The surface this binder covers consists of an exposed strand, the loops near it and one face of a helix, with acidic side chains scattered around small hydrophobic patches. It belongs to a bacterial HicB-like antitoxin domain-containing protein, and the 76-residue minibinder meets it mainly with its first two helices. All structures and binding changes here are computed predictions, with nothing measured at the bench.

Target sequence: MGWVDLKYPYKIETLSEEEGGGFLITYPDLPGCISDGDTIEEAIAMGEDARRAWIETRLEQGLEVPMPFSGANYSR

Starting binder: RRRRRIFAAIRRRFKGIESPADVITIIKYLLRRFEDPPIPEELSDILERLTSSSPAEAPEVIREFLDFIDELIEER

Computed backbone of the complex, before any changes:
Amino acid sequence: MGWVDLKYPYKIETLSEEEGGGFLITYPDLPGCISDGDTIEEAIAMGEDARRAWIETRLEQGLEVPMPFSGANYSR
Amino acid sequence: RRRRRIFAAIRRRFKGIESPADVITIIKYLLRRFEDPPIPEELSDILERLTSSSPAEAPEVIREFLDFIDELIEER
């Protein structure tokens, strides 16, 4: 199954100066899949790399990879 | 160097008890992302212990991970 090719939604947040500035990317369907960048474009690029690594790690462990849009009980 | 930024973001979003699989995934991502200079060996040790931990042991190892992250946030 080609989980790495699926498109997962992501969220971009601006970070305050106290948080270090820049942008944070998270993936609602992939717990712990998180990255950051100095620009939105960098955050997206780093996040997509993190997503691929996240999925790879889960598959290596023999664990299930959540489907896109599988967060919370409102998947319907 | 924006290492503290991502450590702080992880700490804020994954407080409390997280699944061992999620924490393993985060640790592997950090080790992959920060190869030069490498993150202190303690993180690799935590990864090994968490990977081999029982469900009863995992919460303590996860807490050690969070304590380690807190040290990195305060360091430098």
């Amino acid at each position: 199954m080609g989980w790495v090719d699926l498109k997962y939604p992501y969220k971009i947040e601006t970070l305050s100066e106290e948080e270090g500035g820049g942008f944070l990317i998270t993936y609602p369907d992939l717990p712990g899949c998180i990255s950051d960048g100095d620009t939105i474009e960098e955050a997206i690029a780093m996040g997509e790399d993190a997503r691929r690594a996240w999925i790879e790690t889960r598959l290596e462990q023999g664990l299930e990879v959540p489907m896109p849009f599988s967060g919370a009980n409102y998947s319907r | 160097r924006r290492r503290r930024r991502i450590f702080a973001a992880i700490r804020r979003r994954f407080k409390g008890i997280e699944s061992p699989a999620d924490v393993i995934t985060i640790i592997k991502y950090l080790l992959r992302r920060f190869e030069d200079p490498p993150i202190p060996e303690e993180l690799s040790d935590i990864l090994e212990r968490l990977t081999s931990s029982s469900p009863a042991e995992a919460p303590e190892v996860i807490r050690e991970f969070l304590d380690f992250i807190d040290e990195l946030i305060e360091e430098r």

## Variant 1: T25A+Y29H

In the starting binder's second helix, T25 rests against target W54 and T57, while Y29 hydrogen bonds to target S35 and touches A50. Predicted binding is improved, and this becomes the current lead. A25 keeps the W54 contact. H29 hydrogen bonds to both target S35 and D49 and fits against M46 and A50. Bridging strand and helix may explain the gain, though neither mutation is tested alone.

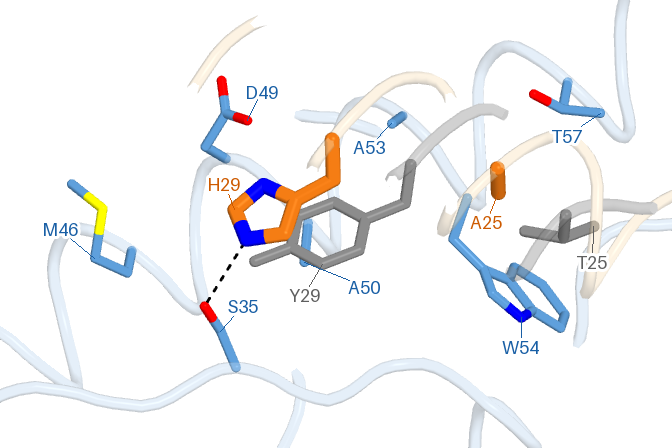
Y29H and T25A near target S35, D49 and W54, with old side chains gray, new ones orange and target residues blue. In every panel, a dashed line is a polar contact in that particular model; the description keeps to bonds found in a majority of the models.

## Variant 2: D22L+K28L

Binder D22 and K28 form salt bridges with target R58 and E60, respectively. Predicted affinity decreases sharply, so the lead stays. No reliable bound arrangement emerges. Leucine cannot replace either charge pair, but which loss matters is unclear from this variant.

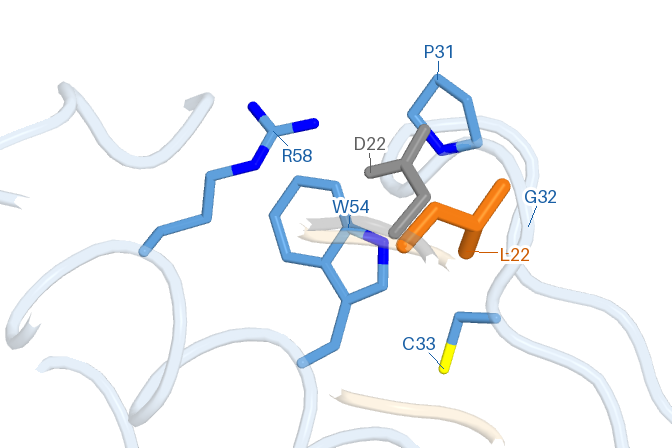
D22L superimposed on the earlier pose, near target P31, G32 and R58.

## Variant 3: R2K+A21V

R2, in the binder's opening loop, pairs with target D38, and A21 in helix 2 touches target R58. Predicted binding is essentially unchanged, and the pair is not kept. K2 preserves the salt bridge and V21 also reaches target T57 and L63, gains perhaps offset by binder I10 leaving target I34.

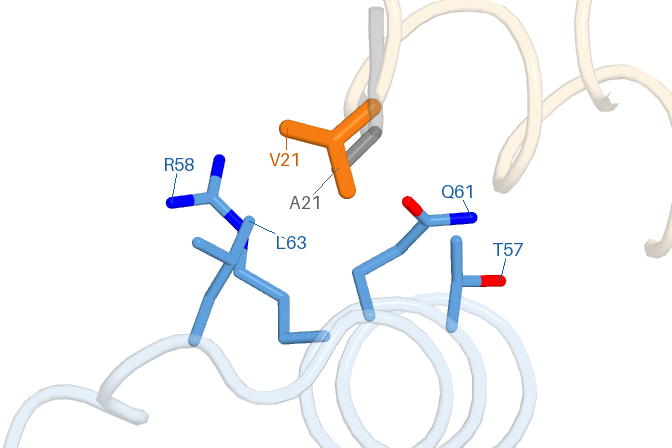
A21V beside target T57, R58 and L63.

## Variant 4: R2Y+A9I+R13W+H29K

Binder R2 pairs with target D38, and H29 links target S35 and D49. In helix 1, A9 grazes target L24 and I34, and R13 leans on I34. The predicted effect is strongly negative, and the binder cannot be placed reliably. Losing the histidine's hydrogen bonds or crowding helix 1 could each contribute.

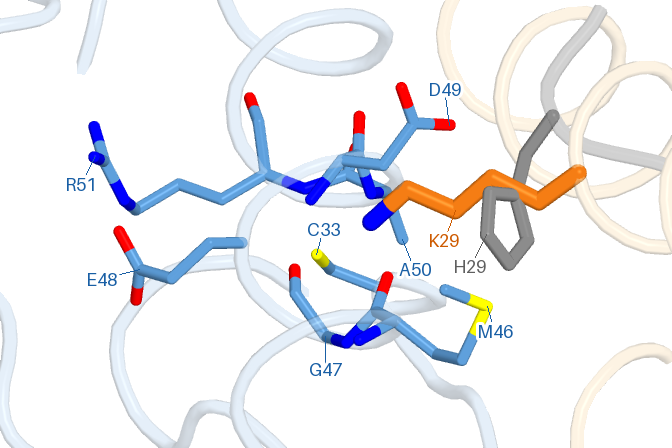
H29K overlaid on the earlier pose, near target M46, D49 and A50.

## Variant 5: R2K+D22L+I24M+T51K

Binder R2 and D22 pair with target D38 and R58, I24 touches target T57, and T51 in helix 3 has no lasting contact. This variant is predicted to bind more tightly and becomes the current lead. K2 retains its salt bridge, L22 meets target G32, M24 spans target T57 and Q61, and K51 stays unengaged. The added packing may help. Since D22L is tolerated here, K28L becomes the likelier problem in variant 2.

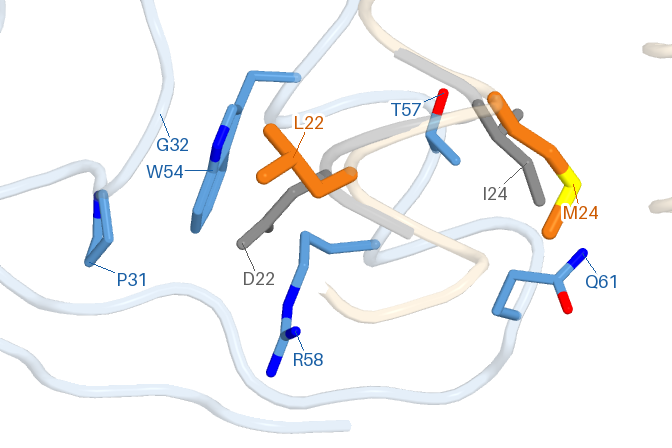
D22L and I24M with target G32, T57, R58 and Q61.

## Variant 6: R13H+S19D

Binder R13 lies against target L24 and I34, while loop residue S19 has no regular partner. Predicted affinity stays about level, and the lead is retained. D19 gains a salt bridge to target R58, but H13 keeps only I34, so the effects may cancel.

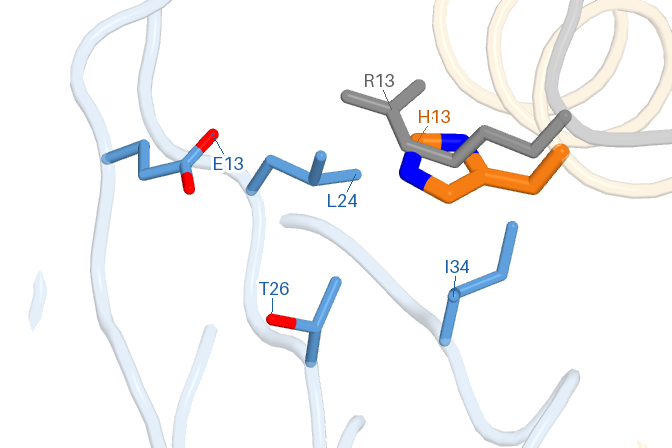
R13H near target L24 and I34.

## Variant 7: P20I+R32L

In helix 2, P20 makes no persistent contact. R32 forms salt bridges with target D49 and E56, bonds to the D49 backbone and touches A53. The pair is predicted to weaken binding and is dropped. Neither new side chain engages the target, so the likely cost is removing arginine from an acidic patch.

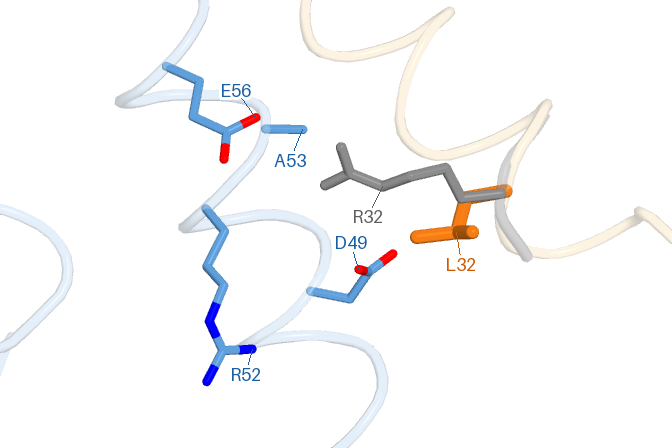
R32L opposite target D49, A53 and E56.

## Variant 8: R12K+H29Q

R12 in binder helix 1 pairs with target E19, and H29 bonds to target S35 and D49. Predicted binding is reduced, leaving the lead in place. K12 loses the salt bridge. Q29 bonds to the target G32 backbone and touches A50, but gives up S35, M46 and D49. Similar charge or polarity apparently does not guarantee the same reach and geometry.

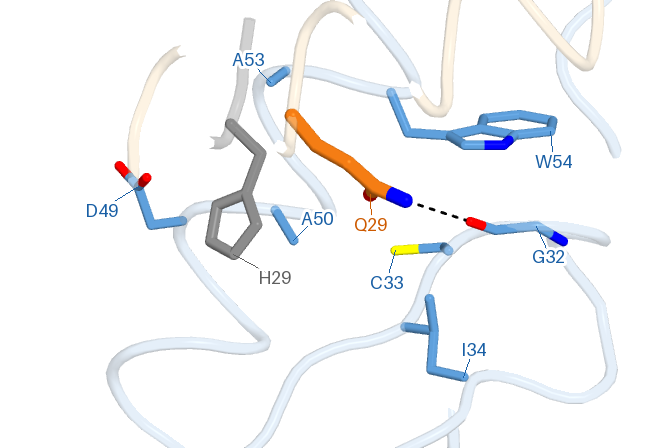
H29Q among target G32, D49 and A50.

## Variant 9: K2Q+I6Y+R12A+A21Q

Binder K2 and R12 pair with target D38 and E19. I6 in helix 1 covers target strand residues I34, S35 and D36, and A21 skims target T57, R58 and L63. Predicted affinity falls steeply, with no dependable model of the complex. Two lost positive charges and a bulky ring against the strand are all plausible causes.

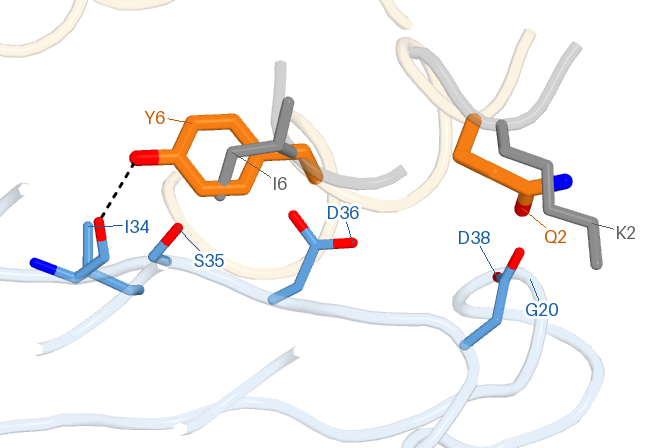
I6Y and K2Q near target I34, S35, D36 and D38.

## Variant 10: A21R+A25R+K28A+R33E

Along helix 2, A21 only brushes the target, A25 sits against target W54 and T57, and K28 engages target A53, T57 and E60. R33 bonds to target S35, pairs with D36 and touches M46. The combination is predicted to weaken binding greatly and yields no trustworthy placement. Binder E33 probably repels target D36, although crowding at 25 or losing the lysine could matter too.

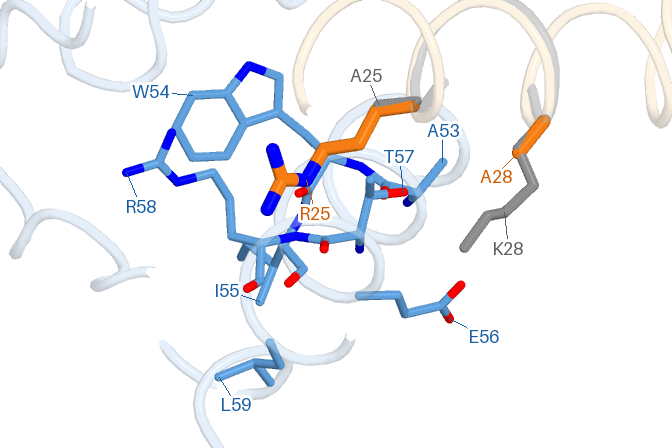
A25R and K28A mapped onto the earlier pose, beside target A53, W54 and T57.

## Variant 11: R3K+A9L

Binder loop residue R3 has no stable partner, and A9 scarcely reaches target L24 and I34. Predicted affinity increases, and both mutations carry forward. K3 remains free, while L9 settles against target L15 and D36. Leucine plausibly fills space that alanine leaves open, though its effect is not isolated.

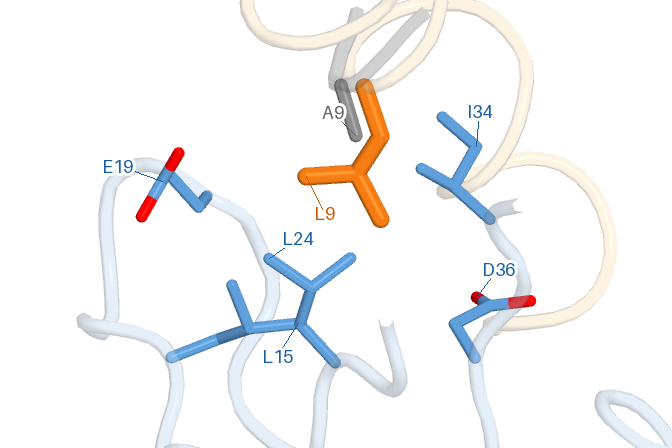
A9L with target L15, L24, I34 and D36.

## Variant 12: I6F+K28L

In the current lead, I6 contacts target S35 and D36, while K28 bonds to target T57 and pairs with E60. Predicted binding is greatly reduced, and no convincing complex forms. Both variants containing K28L share this result, but an aromatic residue at position 6 is also suspect.

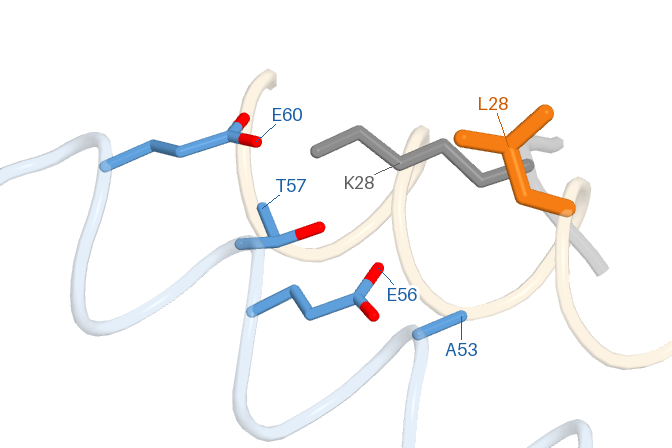
K28L placed on the earlier pose, facing target T57 and E60.

## Variant 13: A21V+L22P

Near the start of helix 2, A21 lightly touches target T57, Q61, L63 and R76, and L22 rests on target W54. The predicted effect is positive, making this the current lead. V21 nestles against target R58 and L63, while P22 just grazes target P31 and G32. Proline often suits a helix's first turn. Because A21V came with no gain in variant 3, the proline or the changed background may matter.

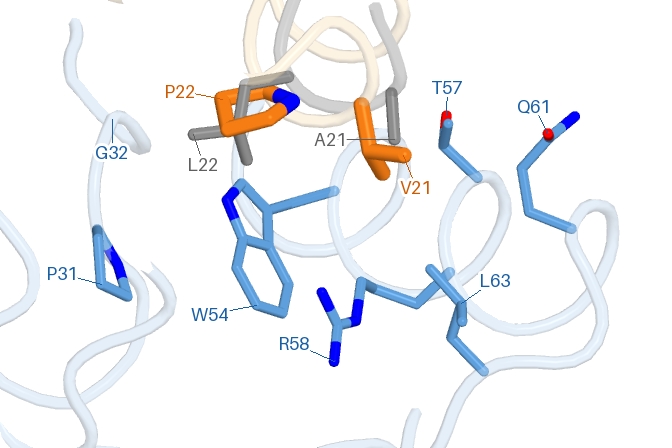
A21V and L22P near target P31, G32, R58 and L63.

## Variant 14: R13H+L47R

Binder R13 touches target I34, and L47 in helix 3 has no sustained contact. This variant is predicted to bind more weakly and is set aside. H13 still touches I34, and R47 adds a hydrogen bond to target T57 and a salt bridge to E60. These contacts do not explain the loss.

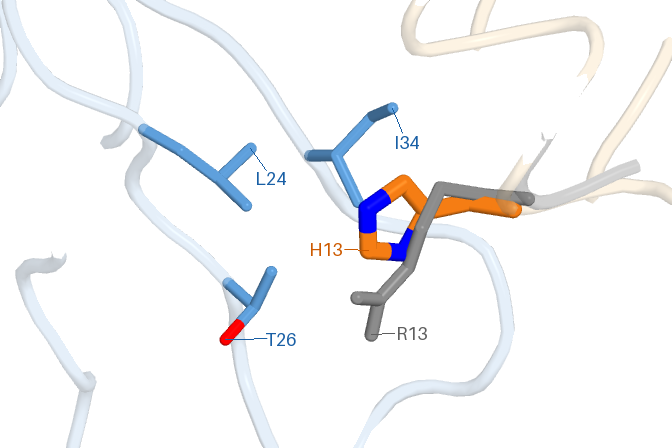
R13H beside target L24, T26 and I34.

## Variant 15: I6F+L47R

Binder I6 lies across target I34, S35 and D36, while L47 is unengaged. Predicted affinity decreases by a wide margin. Neither replacement holds a contact, and binder R5 and R32 each lose a hydrogen bond to the target backbone. L47R accompanied a smaller loss in variant 14, which suggests that phenylalanine fits poorly against the strand.

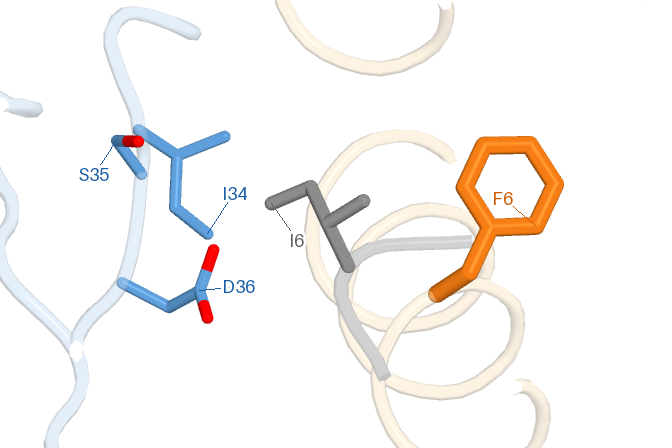
I6F at target I34, S35 and D36.

## Variant 16: R5L+R13Y

R5 in helix 1 pairs with target D36 and D38, touches L15 and bonds to the backbones of G20, G21 and G37. Binder R13 contacts target I34. The predicted effect is negative, so the lead stands. L5 touches only target L15 and G20, while Y13 adds target L24. That packing probably cannot make up for arginine's polar network.

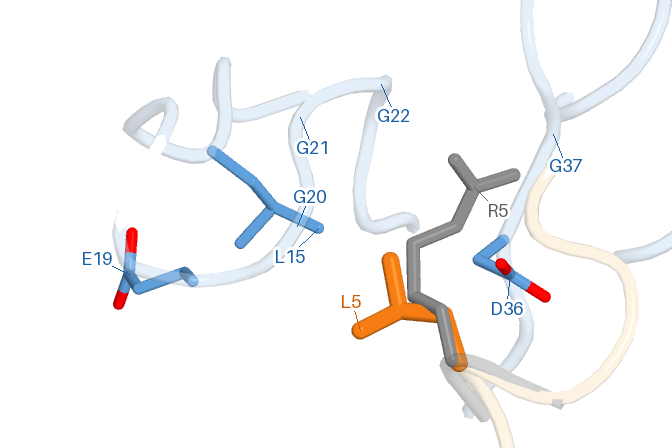
R5L among target L15, G20, G21, D36 and G37.

## Variant 17: L9I+H29I

Binder L9 contacts target L15 and D36, and H29 bonds to target S35 and D49 while touching M46 and A50. Predicted binding is much reduced, and neither mutation is kept. I9 trades target D36 for L24, and I29 retains only target A50. Isoleucine's side chain cannot hydrogen bond, making position 29 the likelier cause.

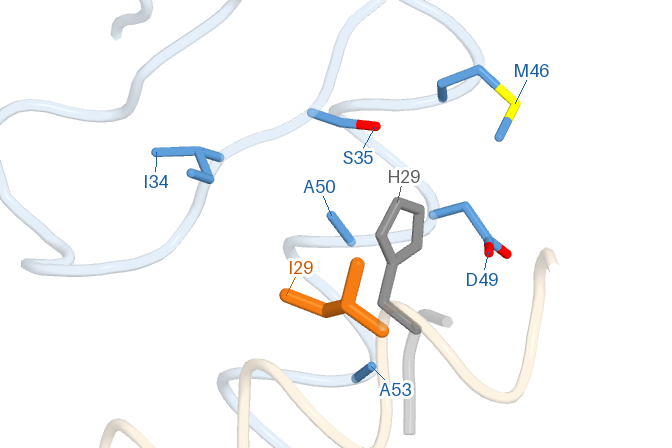
H29I near target S35, M46, D49 and A50.

## What the predictions favor

The best design is variant 13, which is predicted to bind far more tightly than the start. It carries R2K+R3K+A9L+A21V+D22P+I24M+T25A+Y29H+T51K.

Final binder: RKKRRIFALIRRRFKGIESPVPVMAIIKHLLRRFEDPPIPEELSDILERLKSSSPAEAPEVIREFLDFIDELIEER

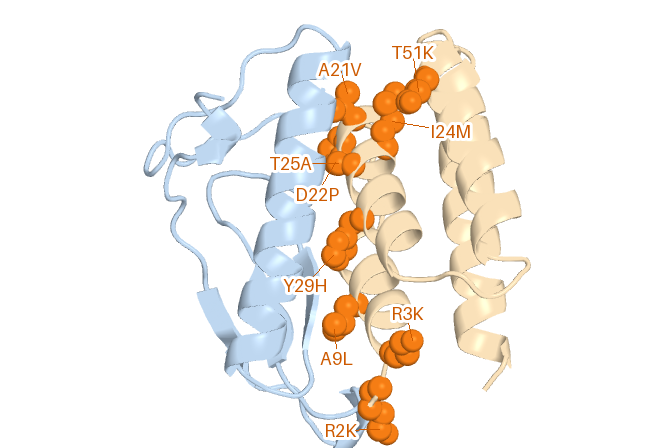
The final complex, with the target pale blue, the binder pale orange and side chains that differ from the start as orange spheres.

The predictions favor a binder that meets this acidic surface with well-placed positive charges. Binder R5 serves target D36 and D38, R12 serves E19, K28 serves E60, R32 serves D49 and E56, and R33 serves D36. At binder position 29, histidine is the only residue tried that hydrogen bonds to both target S35 and D49.

Around these polar contacts, the favored binder has hydrophobic side chains sized to the space available. I6 lies on the target strand, L9 beside target L15, V21 against target R58 and L63, M24 along target T57 and Q61, and a small A25 against target W54.

Since the mutations come in groups, individual preferences remain inferences. The predictions argue against aromatic rings at binder position 6, replacing H29, and removing or reversing the positive charges at positions 5, 28, 32 and 33.